# Mutating a nanobody against a helical face of 4a-hydroxytetrahydrobiopterin dehydratase

The surface this nanobody covers on 4a-hydroxytetrahydrobiopterin dehydratase from Dothideomycetes is mostly helical, with a hydrophobic middle and basic residues toward either end. Nothing here draws on binding measurements: every structure and outcome is a prediction.

Target sequence: MQPKIATGEDENKVKSELEELVSSGWQLDKNEVQVAKTYHLASYRNVKFLSLEIMSRSQLKNHHPVLTTTVSSVTVHWTTHNPPGLTEKDTLMAKYCDNVAEIIGTVDPEESKKCGSAQSQI

Starting nanobody: QVQLQESGGGTVQPGGSLKLSCSAAPELVGIDTVAGWFRQAPGQEREFVAGIVWRDGGTYYADSVKGRFTISRDNAMNAVYLQMNSVKAEDTAVYYCAALLFPNVRGQVVLYLYWGQGTQVTVSS

Numbering is sequential along each chain, with no antibody scheme. In the starting model, the binder's Val34, Phe38, Val53, Tyr60, Leu100 and Leu113 gather around the target's Phe49, Leu52 and Met55. At one end, binder Asp32 and Asp56 form salt bridges with target Lys48 and Arg45, respectively. At the other, framework Glu45 of the binder pairs with target Arg57 and Lys61. The nanobody thus uses its framework as well as all three CDRs.

## G58S

Gly58, in the binder's CDR2, only grazes target Arg45 and Phe49. The serine mutant ranks far lower than the starting design, and the model cannot place it reliably on the target. Such light contacts explain little, though the loop may need a backbone conformation that glycine adopts most easily.

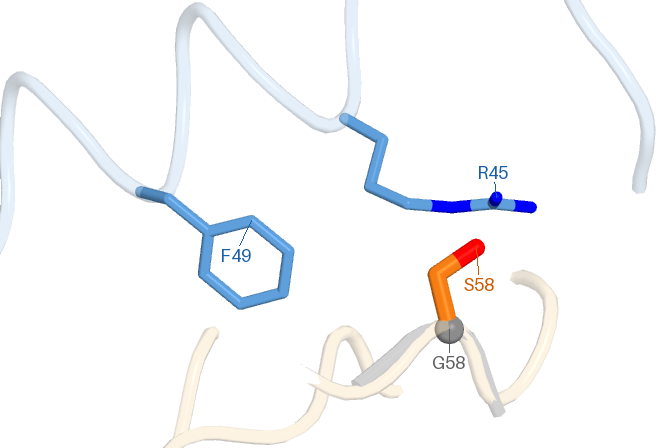
G58S laid onto the earlier design's pose, with the old residue in gray, the new side chain in orange, and target Arg45 and Phe49 in blue. Here and below, any dashes link polar atoms that lie close in one sampled model; only those that persist from model to model count as bonds in the text.

## R55K

Arg55 of the binder's CDR2 rests against Ile122, the last residue of the target chain. Lysine here is computed to be favorable, and this mutant becomes the best design so far. Lys55 keeps the positive charge but makes no lasting contact with the target, so the contacts do not account for the gain.

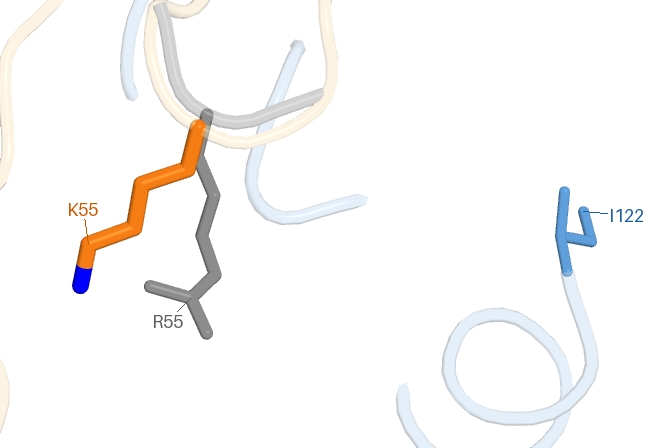
R55K in the binder, shown with target Ile122.

## L113I

In the best design so far, CDR3 residue Leu113 lies against target Met55 and Ser56. Its isomer isoleucine is expected to hurt badly, so leucine stays. No dependable pose emerges for the mutant. Moving the branch next to the backbone probably gives a shape that fits poorly against the helix, despite similar hydrophobicity.

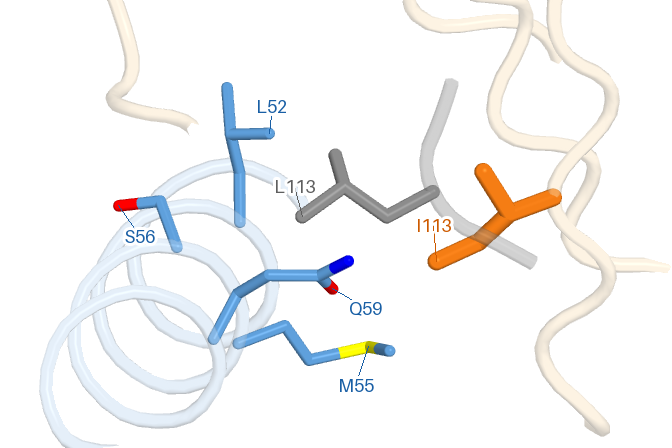
L113I beside target Leu52, Met55, Ser56 and Gln59.

## P103V

Pro103 sits in the binder's CDR3 without any consistent target contact. The valine mutant outperforms the R55K design in silico and is carried forward. Val103 makes no consistent contact either, but binder Asp32 now packs against target Tyr44. The benefit is presumably indirect, perhaps because the loop settles differently without the constraint of proline.

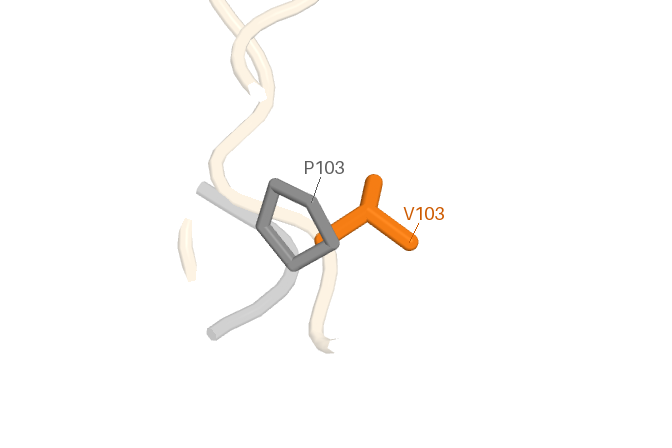
P103V, with no target residue near enough to draw.

## Y60R

The binder's Tyr60, in CDR2, leans on target Phe49 and Ile104 and hydrogen-bonds to Glu53. With arginine, the design ranks lower than R55K/P103V and is set aside. The pose changes, with Arg60 hydrogen-bonding to the backbone of target Glu102 and Ile103 and touching Gly105. These contacts seem a poor exchange for an aromatic ring on a hydrophobic patch.

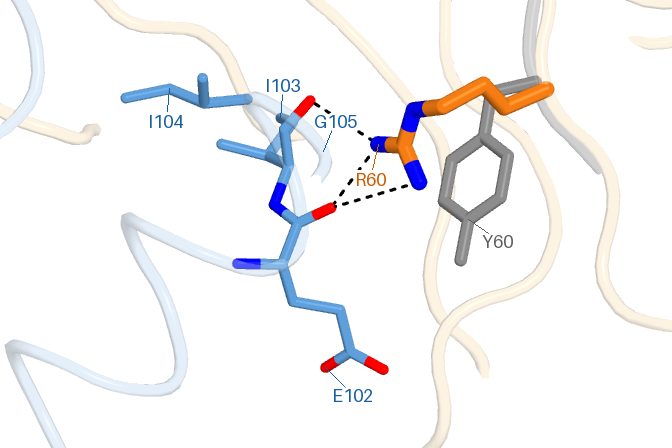
Y60R with the old binder laid onto the new pose, near target Glu102, Ile103, Ile104 and Gly105.

## D56P

Asp56 in the binder's CDR2 forms the salt bridge to target Arg45. The proline mutant is expected to be a much weaker binder and is dropped. Pro56 has no stable partner, the pose shifts, and binder Asp32 loses its hold on both Tyr44 and Lys48 of the target. The lost charge and the restricted backbone could each contribute, and this mutation cannot separate them.

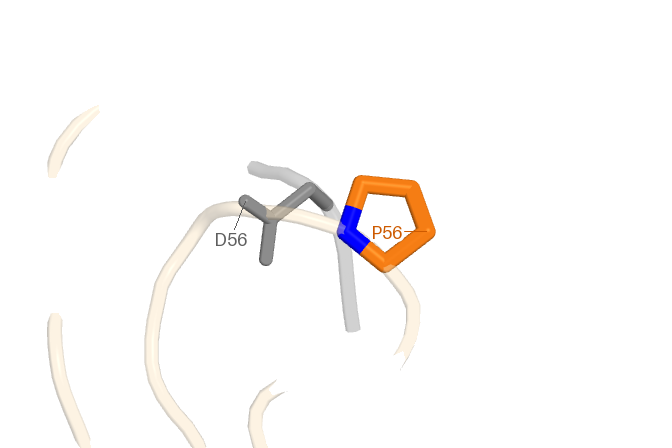
D56P with the old binder laid onto the new pose and no target residue within drawing range.

## L113F

Binder Leu113 now touches target Met55, Ser56 and Gln59. Phenylalanine ranks far higher, making R55K/P103V/L113F the best design so far. The ring keeps those partners and also reaches target Leu52.

Nearby, binder Trp115 trades its hydrogen bond to target Gln59 for packing against Leu60. Binder Leu111 and Asp32 give up packing on target Met55 and Tyr44, respectively. Fuller coverage of the hydrophobic middle of the site probably outweighs these losses.

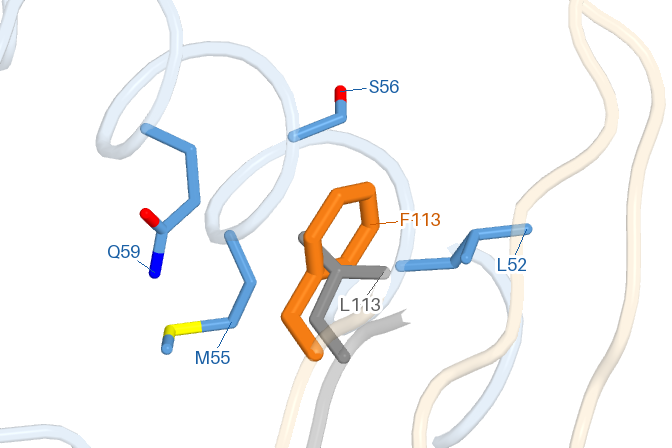
L113F against target Leu52, Met55, Ser56 and Gln59.

## F102K

Phe102 of the binder's CDR3 lies on target Lys48 and Ser51. Lysine is computed to be strongly unfavorable and is not kept. The mutant has no trustworthy pose, but a plausible reading is that it removes a flat packing surface while bringing a positive charge close to target Lys48.

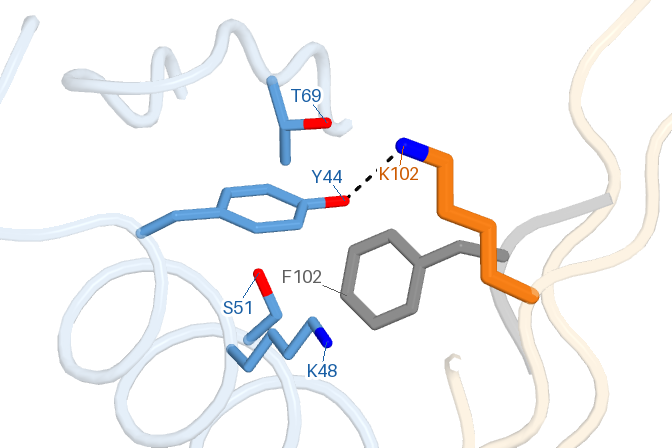
F102K with target Tyr44, Lys48, Ser51 and Thr69.

## V34I

Val34, in the binder's CDR1, nestles among target Lys48, Phe49 and Leu52. The isoleucine mutant underperforms the best design so far in silico. Ile34 touches the same residues, so the contacts alone give no reason. The space may simply be too snug for an extra carbon.

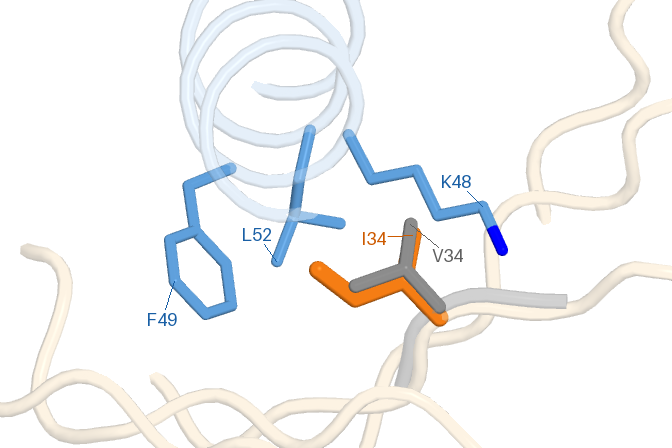
V34I among target Lys48, Phe49 and Leu52.

## V34L

Leucine takes the place of the same binder valine, against target Lys48, Phe49 and Leu52. This mutant ranks far lower, and Val34 remains. The model finds no convincing way to dock it, which suggests that a longer side chain, branching farther out, crowds the helix.

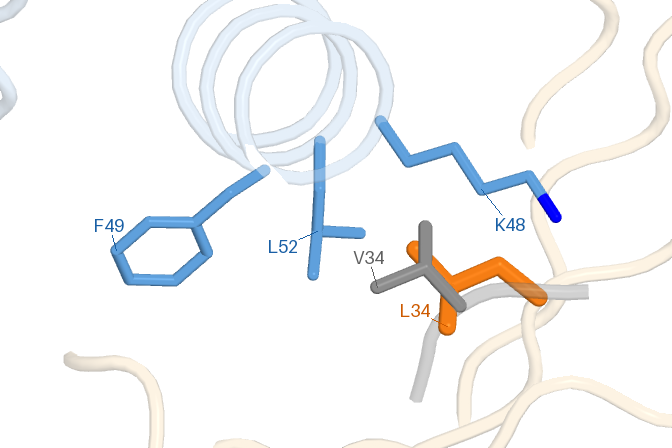
V34L with target Lys48, Phe49 and Leu52.

## T59E

Thr59 in the binder's CDR2 just brushes target Phe49. Glutamate is computed to be roughly neutral, so the best design so far keeps threonine. Glu59 makes the same glancing contact, and the position is probably peripheral enough to tolerate a charge.

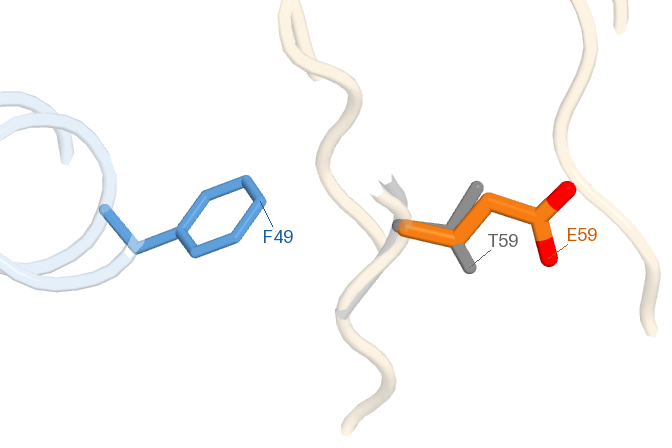
T59E next to target Phe49.

## F102L

This mutation swaps the ring of binder Phe102, which covers target Lys48 and Ser51, for an aliphatic side chain. It is expected to hurt considerably and is discarded. Leu102 still meets Lys48 but loses Ser51, while binder Leu111 regains target Met55. Hydrophobicity alone appears insufficient here without the reach and flat face of a ring.

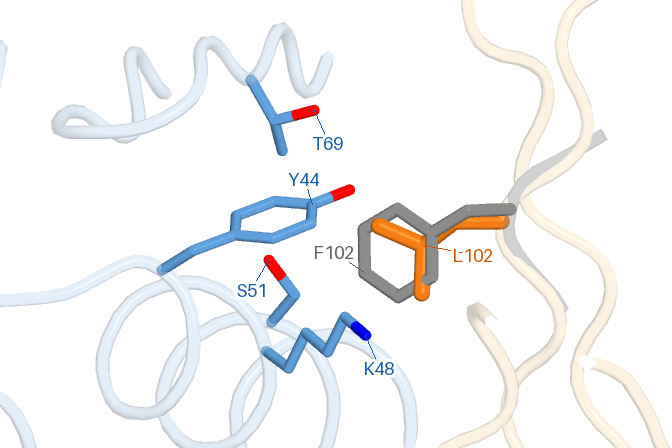
F102L near target Tyr44, Lys48, Ser51 and Thr69.

## V34P

Proline replaces binder Val34 in its niche between target Lys48, Phe49 and Leu52. The result is expected to be a weaker binder, and valine stays. Pro34 no longer reaches Phe49. Binder Asp32 gains packing on target Lys48 but loses its hydrogen bond to Tyr44, and binder Val53 and Phe102 come away from target Arg45 and Ser51, respectively. Proline likely fills the niche less well and disturbs the neighboring loops.

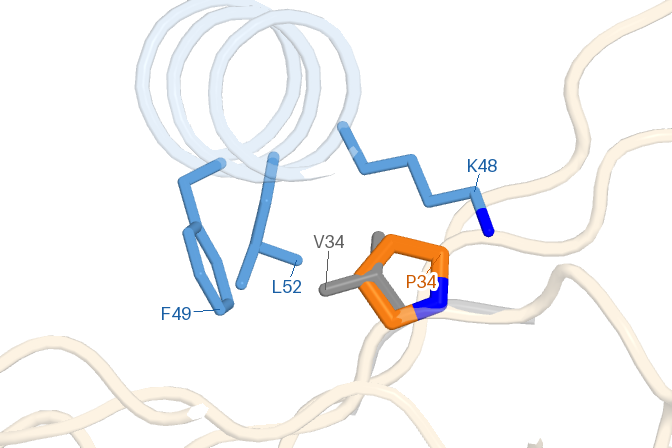
V34P beside target Lys48, Phe49 and Leu52.

## F113E

The binder's Phe113 spans target Leu52, Met55, Ser56 and Gln59. In silico, glutamate underperforms it by a wide margin, so the ring is retained. Glu113 still touches Met55 and Ser56, and hydrogen-bonds to the serine's side chain and backbone. However, it loses Leu52 and Gln59, and binder Trp115 leaves target Leu60. The new hydrogen bonds apparently cannot pay for lost packing and a charge in hydrophobic surroundings.

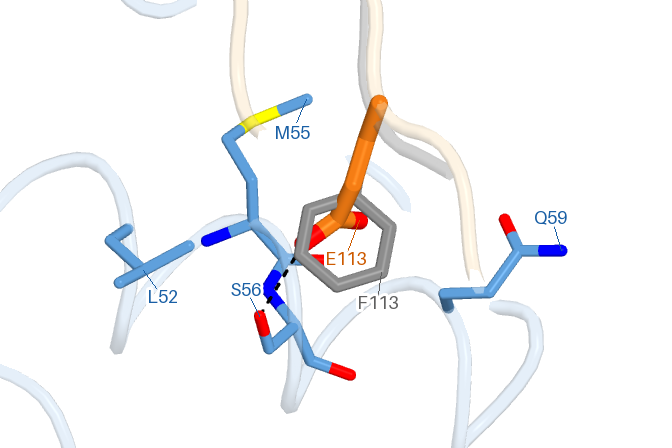
F113E with target Leu52, Met55, Ser56 and Gln59.

## Y60F

Binder Tyr60, which at this point contacts target Phe49 and Ile104, loses only its hydroxyl. The mutant ranks about level with the best design so far and is not adopted. Phe60 keeps both partners and adds target Ile103, suggesting that the ring does most of the work.

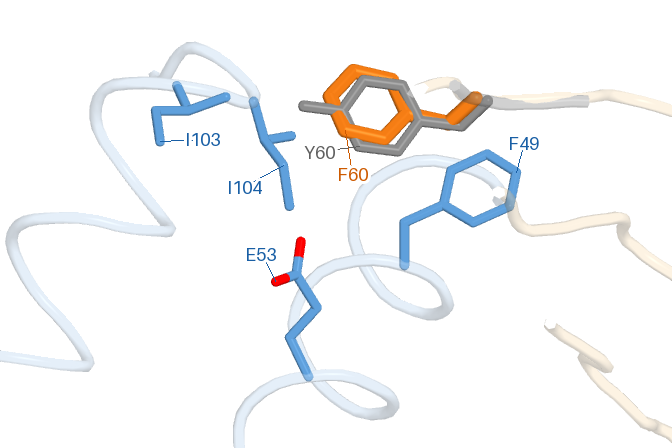
Y60F among target Phe49, Glu53, Ile103 and Ile104.

## F102W

Tryptophan puts a larger ring system where binder Phe102 meets target Lys48 and Ser51. It is expected neither to help nor to hurt appreciably, and phenylalanine stays. Trp102 preserves both contacts and adds a hydrogen bond to target Thr69. The aromatic face seems to be what counts, with no evident net return from the extra bond.

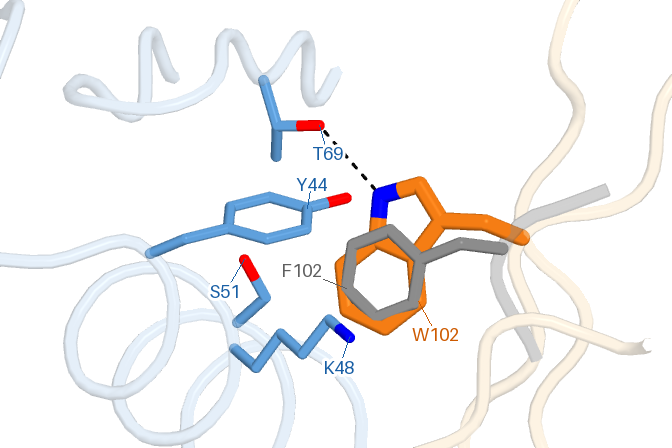
F102W beside target Tyr44, Lys48, Ser51 and Thr69.

## R55K/P103V/L113F and what the target wants

The best design overall carries R55K/P103V/L113F. It ranks far higher than the starting nanobody, and its interface is predicted with confidence.

Final nanobody: QVQLQESGGGTVQPGGSLKLSCSAAPELVGIDTVAGWFRQAPGQEREFVAGIVWKDGGTYYADSVKGRFTISRDNAMNAVYLQMNSVKAEDTAVYYCAALLFVNVRGQVVLYFYWGQGTQVTVSS

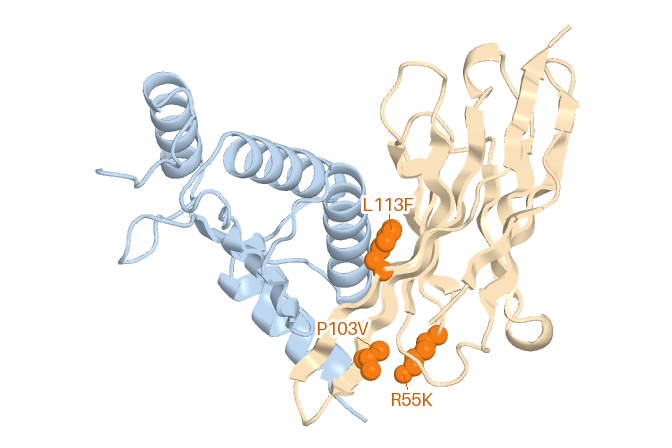
The whole final complex, with the target in pale blue, the binder in pale orange, and the side chains changed by R55K/P103V/L113F as orange spheres.

The predictions favor a binder that covers this helical face with aromatic rings. Phenylalanine at binder position 113, across target Leu52, Met55, Ser56 and Gln59, gives the largest computed gain, whereas isoleucine and glutamate are very costly there. Position 102 does best with phenylalanine or tryptophan against target Lys48 and Ser51, and poorly with leucine or lysine. Position 60 prefers tyrosine or phenylalanine to arginine beside target Phe49 and Ile104. Added hydrogen bonds do not make up for a missing ring at 60 or 113.

Other binder positions appear to need small residues: valine at 34 outranks isoleucine, leucine and proline, and glycine at 58 far outranks serine. Lys55 and Val103 are favored without steady target contact, while position 59 accepts threonine or glutamate.

At the edges, the favored models keep binder Asp32, Asp56 and Glu45 opposite the target's basic residues. Of these only Asp56 is tested, and proline there is a change to avoid. Binder Phe38, Arg46, Phe48, Val53, Leu100 and Trp115 complete the modeled interface but are likewise untested. Overall, the predictions favor closely fitted hydrophobic and aromatic side chains over the middle of the site, with acidic partners at both ends.